The target is the HTH-type transcriptional regulator BetI: MSTSNRYDGPVPEQRYHHGDLRRTLLEAARSSIEVDGVDALSLRQLARDAGVSHAAPGRHFRDKQALLDALAEDGFHRLTAALDEVTRGEVATSEEVRRRFDELAGGYVAFALAQPTLLTLMFGLKHAPDARAELIAAGHASMEVTMRVVDAAQRIGAIGPGDPQRIALTAFATFHGVATLASGGLLDGVPASDLVETASEIFWHGLQPTSP

The starting design is a 94-residue minibinder: MKELLKKLLKIIEKKAEEAKKTPPDFNILMVDHADSRVKFVRARIEDADEEGKLSEELGKKLLKFIVNFMKIYLGDSGDPEEKEAYEYAKKLLK

Computed backbone of the complex, before any changes:
């Protein structure tokens, strides 16, 4: 029997990877709700969309509500991971902080506009009276990343003093509002990207240190 | 419809692969969304081929799904052929 001499072959073309079926199902479900809506989501169609056996989703999700809870939690995890990636590394200048701020704001709005059904689900379930602790925690993790960015910017003097939590929440309120209005068609013909630019500029100027 | 969808998916795949090689910090969400959207749309096209053809309703839903991604993440392409395909897709959705 000859020894295999494959060294750097690609991952097999199978749609399913060992130990990652749950992620594959969530990826398919995320797209499915944007195309067909939440009401049309079913475990059977999910199996077809993911290219797995029709029994496989039931092994991971008790019912549709469990799937929706998992989707919302995964949405916050993905958002947090993206925000965390943008914030890696030290900042040394105000220009670097401004660029990072613009990237965070634009990234959030782009996420929200690309996945309006997922966004509605994420915040709807997080704020439900019976929201699961894991979902609440996932949402808080996204805010904590932003708070650390604000705190670091304050330490180098790129932005003025203030409570990092309040600053982060105000930034969130601003850009979530932009995304929500854009998704609802409520911008009266103003392109969403123009509003993001304007909101970013106004917010940045408000963050600047006050000279004595 | 089917051929237009496949053409748009190729554009998205090309852009996503370019982003993976030299990612700006911001592109991680674009790459994630691109990969999942391409996989999903291909699965739906394959299912429709087994049934004989892609219905007009499903085709428009999938086209809208792809066009929305391109509007948000891809911006103005320098490639005239890519721009033409995108503009044609937008016209079909009106």
């Amino acid at each position: 029997m000859s020894t295999s001499n494959r060294y750097d072959g690609p991952v097999p073309e199978q749609r399913y990877h060992h130990g990652d079926l749950r992620r594959t199902l969530l990826e398919a479900a995320r797209s499915s709700i944007e195309v067909d809506g939440v009401d049309a989501l079913s475990l059977r169609q999910l199996a077809r969309d993911a290219g797995v056996s029709h029994a496989a989703p039931g092994r991971h999700f008790r019912d549709k509500q469990a799937l929706l809870d998992a989707l919302a939690e995964d949405g916050f995890h993905r958002l947090t991971a993206a925000l965390d990636e943008v914030t890696r590394g030290e900042v040394a200048t105000s220009e670097e902080v401004r660029r990072r701020f613009d990237e965070l704001a634009g990234g959030y709005v782009a996420f929200a506009l690309a996945q309006p059904t997922l966004l509605t689900l994420m915040f709807g379930l997080k704020h439900a009276p019976d929201a699961r602790a894991e979902l609440i925690a996932a949402g808080h993790a996204s805010m904590e990343v932003t708070m650390r960015v604000v705190d670091a910017a304050q330490r180098i003097g790129a932005i003025g003093p203030g409570d990092p939590q309040r600053i982060a929440l105000t930034a969130f309120a601003t850009f979530h509002g932009v995304a929500t209005l854009a998704s609802g068609g409520l911008l009266d013909g103003v392109p969403a990207s123009d509003l993001v630019e304007t909101a970013s500029e106004i917010f940045w100027h408000g963050l600047q240190p006050t000279s004595p | 419809m089917k051929e237009l969808l496949k053409k748009l998916l190729k554009i998205i795949e090309k852009k996503a692969e370019e982003a993976k090689k030299t990612p700006p910090d911001f592109n991680i969400l674009m790459v994630d969304h691109a990969d999942s959207r391409v996989k999903f749309v291909r699965a739906r096209i394959e299912d429709a081929d087994e049934e004989g053809k892609l219905s007009e309703e499903l085709g428009k839903k999938l086209l809208k799904f792809i066009v929305n991604f391109m509007k948000i993440y891809l911006g103005d392409s320098g490639d005239p052929e890519e721009k033409e395909a995108y503009e044609y897709a937008k016209k079909l959705l009106k």

The site is mostly helical. It combines nonpolar target residues such as Val35, Ala82, Val86 and Phe111 with charged ones such as Arg30, Asp36, Arg48, Asp49 and Arg78. The binder meets it with its second and third helices, and every mutation below is in the binder. All structures and binding outcomes here are computed predictions, not measurements.

## Mutant 1: positions 25 and 40

Aspartate 25 goes to histidine and phenylalanine 40 to tryptophan, both in helix 2. Asp25 touches target Val86 near the like-charged Glu103, while Phe40 rests against target Ser31, Ser32, Val35 and Asp49. Relative to the start, the pair seems to strongly disfavor predicted complex formation. No reliable binding pose emerges, and both are dropped. Tryptophan may be too bulky, but either mutation could be responsible.

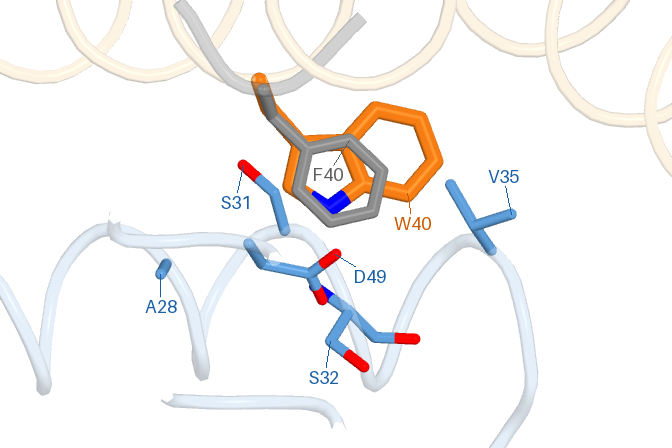
Phenylalanine 40 (gray) to tryptophan (orange), overlaid on the earlier pose, with target Ser31, Ser32, Val35 and Asp49 (blue). In every panel, a dashed line is a polar contact in that particular model; the discussion ignores those that don't recur across predictions.

## Mutant 2: position 29

Leucine 29 to phenylalanine changes a helix 2 residue lying against target Ala82 and Phe111. As I read the prediction, this is a large loss for binding. The binder has no convincing placement, perhaps because a rigid ring cannot fit where leucine does. Leu29 stays.

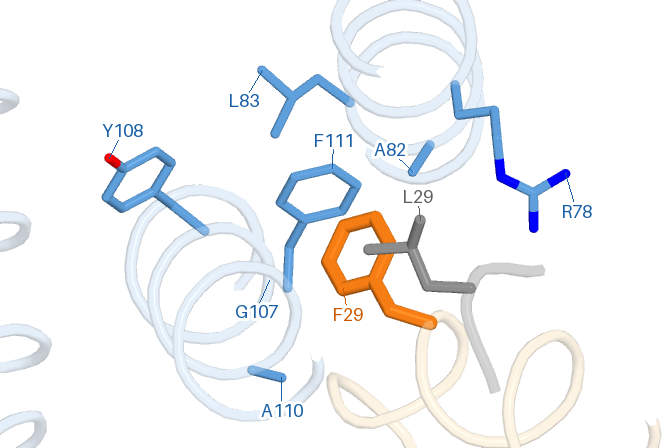
Leucine 29 to phenylalanine, with target Ala82, Leu83, Gly107 and Phe111.

## Mutant 3: position 47

Aspartate 47 to glutamate lengthens a helix 2 side chain that forms a salt bridge with target Arg48 but sits near target Asp49. Predicted outcome: it greatly destabilizes the complex. The pose becomes uncertain, and glutamate is discarded. The extra reach may bring its negative charge closer to the target's Asp49.

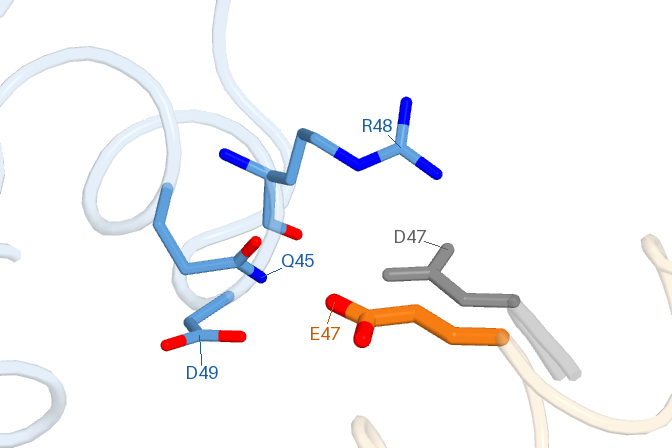
Aspartate 47 to glutamate, overlaid on the earlier pose, with target Gln45, Arg48 and Asp49.

## Mutant 4: positions 32 and 65

Aspartate 32 goes to glutamate in helix 2, and phenylalanine 65 to arginine in helix 3. Asp32 pairs with target Arg30 and Arg78, near Glu27; Phe65 covers target Ser31, Glu34 and Val35. Relative to the best design so far, the pair makes the computed interaction far weaker. No dependable pose remains, and neither is kept. Altered salt-bridge geometry or a charge against target Val35 could each be the cause.

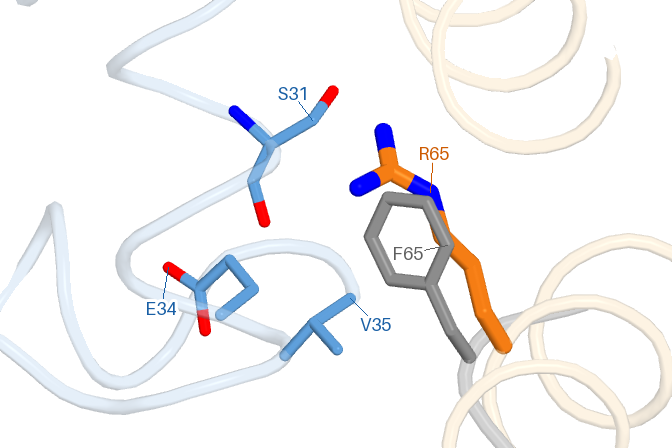
Phenylalanine 65 to arginine, overlaid on the earlier pose, with target Ser31, Glu34 and Val35.

## Mutant 5: position 47

Aspartate 47 to glutamine puts a neutral amide in place of the acid beside target Arg48 and Asp49. Introducing it is predicted to raise binding greatly, and Gln47 is carried forward.

Gln47 hydrogen-bonds to target Gln45 and Asp49 and lies along Arg48. Elsewhere, binder Lys61 loses its salt bridge to target Asp36, and binder Ile72 its contacts with target Ala110 and Leu113. Since the similarly sized glutamate fares badly, the gain likely comes from replacing repulsion with hydrogen bonding.

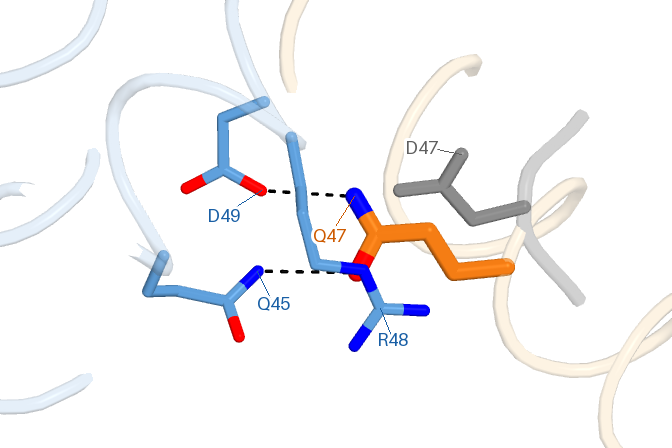
Aspartate 47 to glutamine, with target Gln45, Arg48 and Asp49.

## Mutant 6: position 32

Aspartate 32 to glutamine neutralizes a residue that now only grazes target Arg78. Relative to the best design so far, it seems to strongly disfavor the modelled complex. The binder cannot be placed reliably, so Asp32 stays. That faint contact does not explain so large an effect, though longer-range attraction to the target's arginines might.

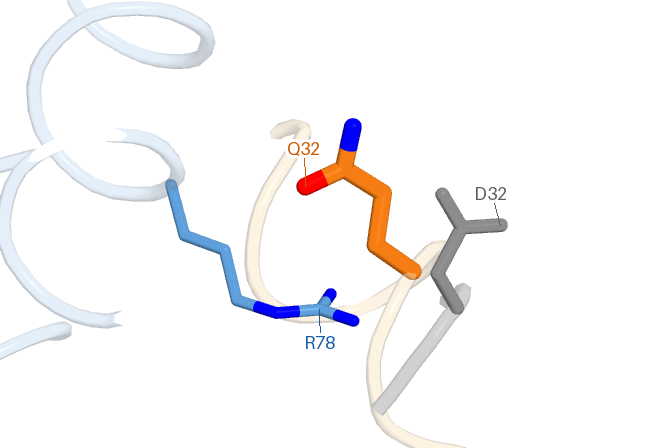
Aspartate 32 to glutamine, with target Arg78.

## Mutant 7: position 37

Arginine 37 to glutamine shortens a helix 2 side chain that hydrogen-bonds to the backbone of target Ala114. The way I see it, this is a predicted loss for binding, and it is set aside. Gln37 only brushes target Ser31. Keeping a polar group here without a bonding partner may be the cost.

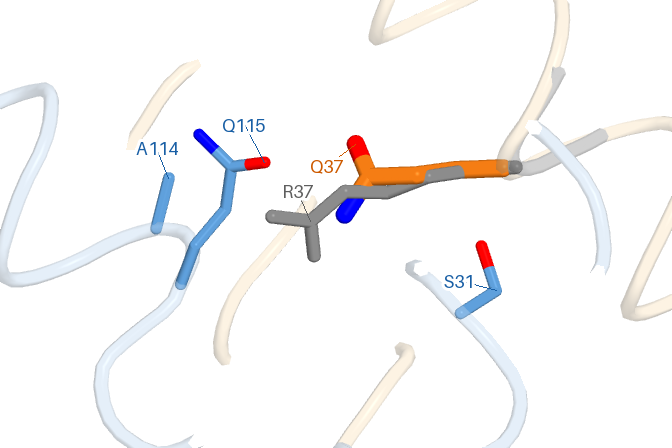
Arginine 37 to glutamine, with target Ser31, Ala114 and Gln115.

## Mutant 8: positions 28 and 47

Isoleucine 28 goes to asparagine and glutamine 47 to lysine, both in helix 2. Ile28 leans on target Glu85, and Gln47 engages target Gln45, Arg48 and Asp49. Computed outcome: the pair greatly destabilizes the complex. There is no trustworthy pose, and both are dropped. Lysine may be repelled by target Arg48 and asparagine may pack poorly, but their effects cannot be separated.

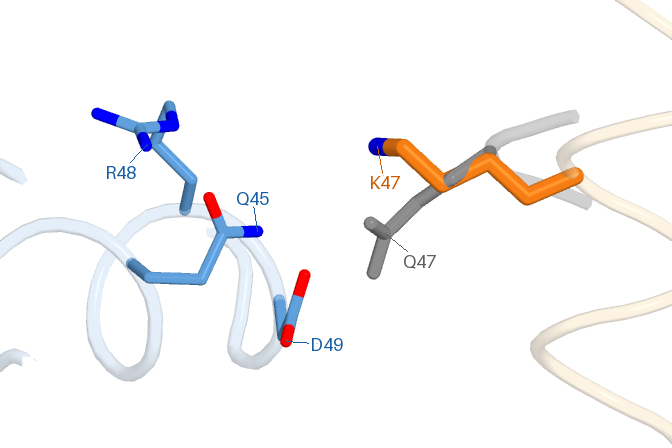
Glutamine 47 to lysine, with target Gln45, Arg48 and Asp49.

## Mutant 9: positions 30 and 61

Methionine 30 goes to valine in helix 2, and lysine 61 to arginine in helix 3. Met30 just reaches target Phe111, while Lys61 rests on target Val35. Relative to the best design so far, the pair makes the predicted interaction weaker and is not kept.

Val30 has no consistent target contact. Arg61 still touches target Val35, hydrogen-bonds to its backbone and forms a salt bridge with target Asp36. These gains do not explain the decline; valine's poor fit to helices might contribute.

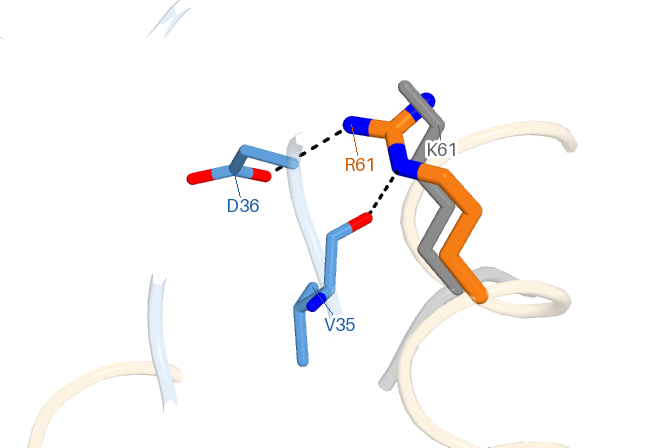
Lysine 61 to arginine, with target Val35 and Asp36.

## Mutant 10: position 40

Phenylalanine 40 to isoleucine replaces the ring against target Ser31, Ser32, Val35 and Asp49 with a branched chain. Introducing it is expected to lower binding sharply. The pose is unresolved, and Phe40 stays. Hydrophobicity alone seems insufficient, so this surface probably favors the size and flatness of a phenyl ring.

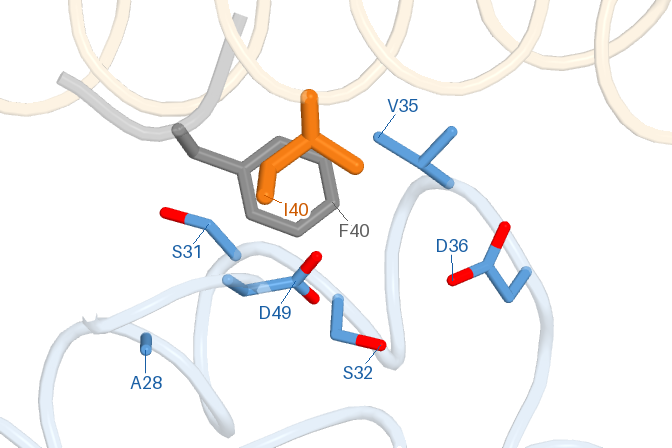
Phenylalanine 40 to isoleucine, with target Ser31, Ser32, Val35 and Asp49.

## Mutant 11: position 68

Asparagine 68 to tyrosine enlarges a helix 3 residue that hydrogen-bonds to the backbone of target Leu113. Relative to the best design so far, it seems to leave predicted complex formation about the same, so Asn68 stays.

Tyr68 keeps that bond and touches target Leu113, Pro116 and Ser183. Binder His33, Gln47 and Lys61 gain interactions with target Ala114, Arg48 and Asp36, respectively, while binder Lys61 and Ile72 come off target Val35 and Ala114. The gains and losses may cancel.

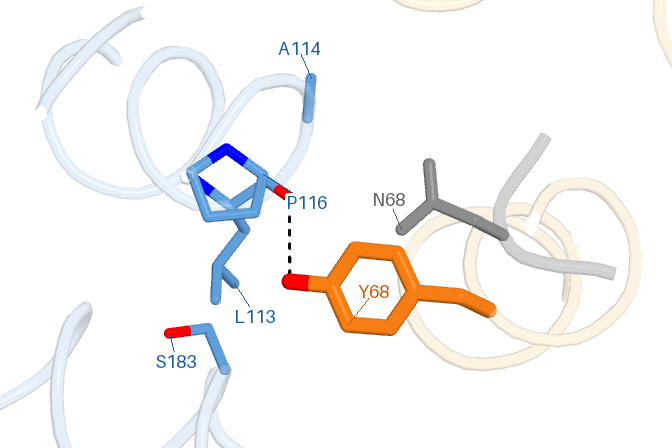
Asparagine 68 to tyrosine, with target Leu113, Ala114, Pro116 and Ser183.

## Mutant 12: position 51

Glutamate 51 to leucine changes a helix 2 residue that forms a salt bridge with target Arg48. I read this as a large loss for predicted binding. No credible pose is found, and Glu51 stays. With binder position 47 now neutral, Glu51 is probably an important charge partner for that arginine.

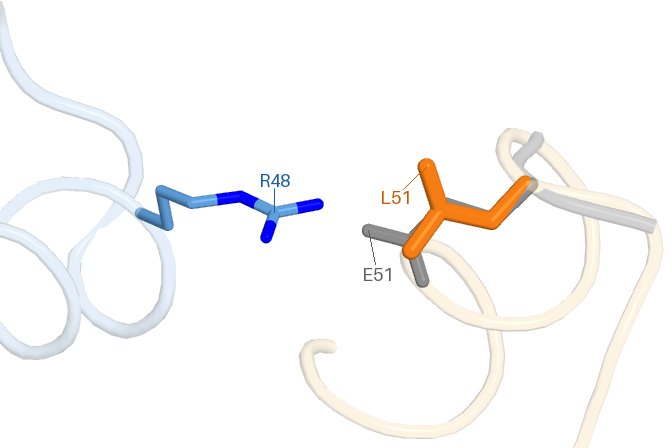
Glutamate 51 to leucine, overlaid on the earlier pose, with target Arg48.

## Mutant 13: position 68

Asparagine 68 to leucine swaps the amide bonded to target Leu113 for a nonpolar group of similar size. Predicted outcome: it strongly destabilizes the complex and is discarded. Leu68 rests on target Ala114, and binder Gln47 gains a bond to the backbone of target Arg48. Asparagine and tyrosine both hydrogen-bond to the target's Leu113 backbone and leucine cannot, which likely explains the difference.

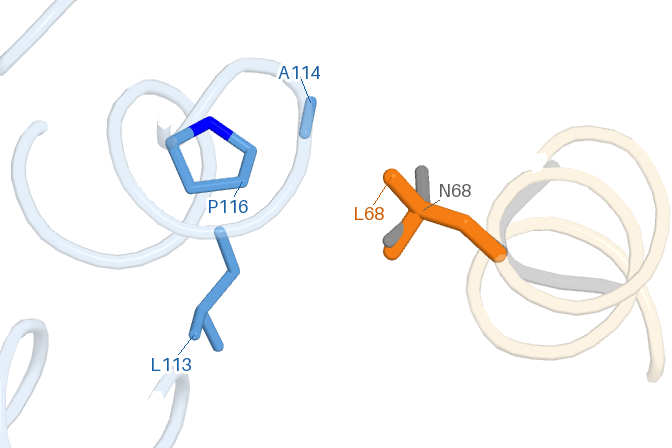
Asparagine 68 to leucine, with target Leu113, Ala114 and Pro116.

## Mutant 14: positions 24 and 37

Proline 24 goes to serine and arginine 37 to alanine. Pro24 sits in a loop without lasting target contact, while Arg37 bonds to the backbone of target Ala114. Relative to the best design so far, the pair makes the modelled interaction stronger, and both are carried forward.

Ser24 grazes target Val86, and Ala37 target Ser31. Binder Asp25, Ile28 and Leu29 gain packing against target Val86, Ala82 and Leu79, respectively, while binder Lys61 leaves target Val35. A looser loop or a smaller residue at 37 may let helix 2 settle closer, but neither can be credited alone.

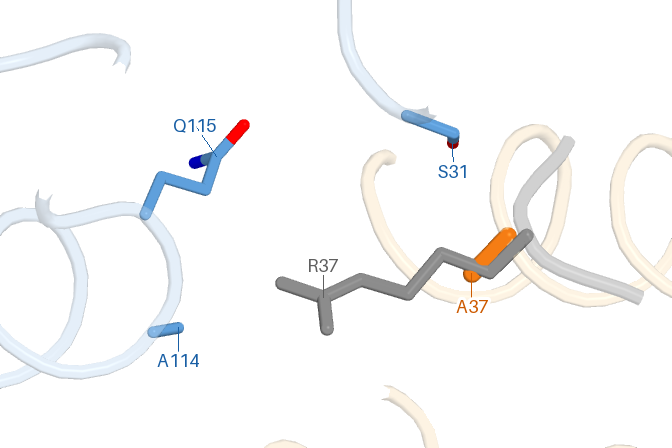
Arginine 37 to alanine, with target Ser31, Ala114 and Gln115.

## Mutant 15: position 32

Aspartate 32 to glycine removes a side chain that now forms salt bridges with target Arg30 and Arg78. Introducing it is predicted to lower binding greatly, so Asp32 stays. Gly32 holds no stable contact, binder Ile28 loses target Ala82 and Glu85, and binder Leu29 loses target Leu79. The salt bridges probably anchor this stretch, and glycine may also loosen the helix.

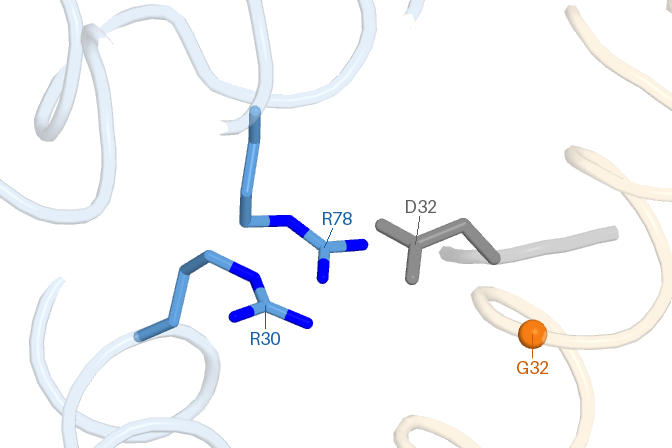
Aspartate 32 to glycine, with target Arg30 and Arg78.

## Mutant 16: positions 33 and 65

Histidine 33 goes to tyrosine in helix 2, and phenylalanine 65 to valine in helix 3. His33 touches target Ala114 and Gln115; Phe65 covers target Ser31, Glu34 and Val35. Relative to the best design so far, the pair seems to disfavor the predicted complex and is dropped.

Tyr33 contacts target Arg30, Arg78, Phe111 and Gln115, while Val65 keeps only target Glu34 and Val35. Tyrosine may crowd the partners of binder Asp32, or valine may cover too little surface.

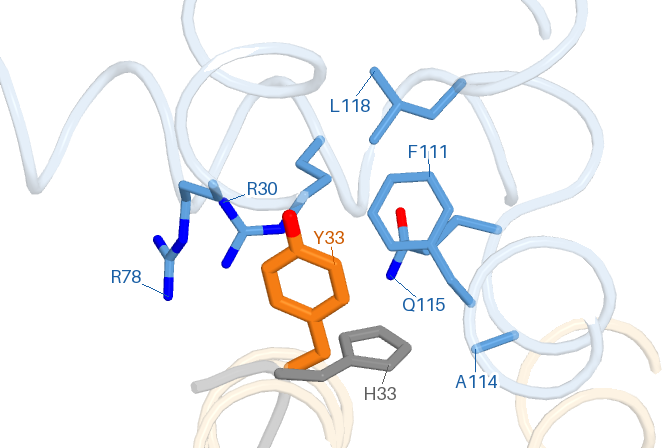
Histidine 33 to tyrosine, with target Arg30, Arg78, Phe111 and Gln115.

## Mutant 17: position 25

Aspartate 25 to alanine trims a residue lying against target Ala82, Leu83, Val86 and Glu103. The way I see it, this is a gain for predicted binding, and it is kept. Ala25 touches target Val86 and Glu103, and its backbone hydrogen-bonds to that glutamate. Removing an acid from a largely nonpolar patch beside another acid likely allows the closer fit.

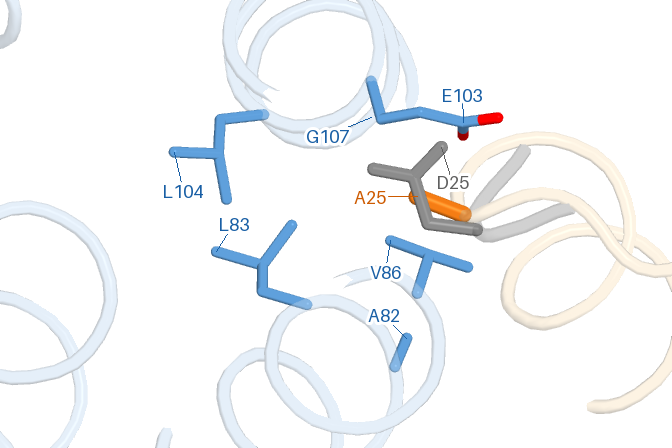
Aspartate 25 to alanine, with target Ala82, Leu83, Val86 and Glu103.

## The resulting design

The best design overall carries proline 24 to serine, aspartate 25 to alanine, arginine 37 to alanine and aspartate 47 to glutamine. Its predicted binding is far better than the start's, and its interface is modelled with confidence.

Its sequence is: MKELLKKLLKIIEKKAEEAKKTPSAFNILMVDHADSAVKFVRARIEQADEEGKLSEELGKKLLKFIVNFMKIYLGDSGDPEEKEAYEYAKKLLK

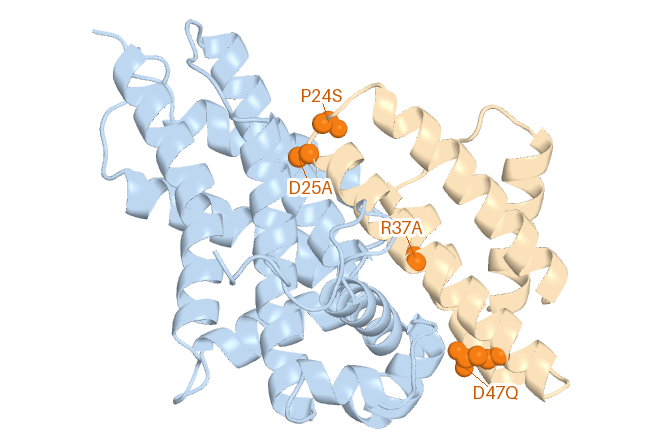
The whole final complex, with the target pale blue, the binder pale orange and the side chains that differ from the start as orange spheres.

## What the target wants

The predictions favor an interface led by binder helix 2, with closely fitted hydrophobic residues: leucine at 29 against target Leu79, Ala82, Gly107 and Phe111, and phenylalanine at 40 across the target surface from Ala28 to Val35. They favor aspartate at 32 for target Arg30 and Arg78, and glutamate at 51 for target Arg48. Neutral residues do best at two positions facing acids: glutamine at 47 by target Asp49, and alanine at 25 by target Glu103. Binder Ser24 and Ala37 are supported only as a pair.

On helix 3, position 68 appears to need a hydrogen-bond donor for the backbone of target Leu113. Binder Phe65 covers target Val35 but is varied only alongside other mutations. Binder Arg44, paired with target Asp36 and Asp49, and binder Ile72 and Tyr73, against target Ala114, also form part of the modelled interface but are untested.

The predictions argue against acids at binder positions 25 and 47, removing the charge at 32 or 51, a purely nonpolar residue at 68, and changing the size or shape of the side chains at 29 and 40.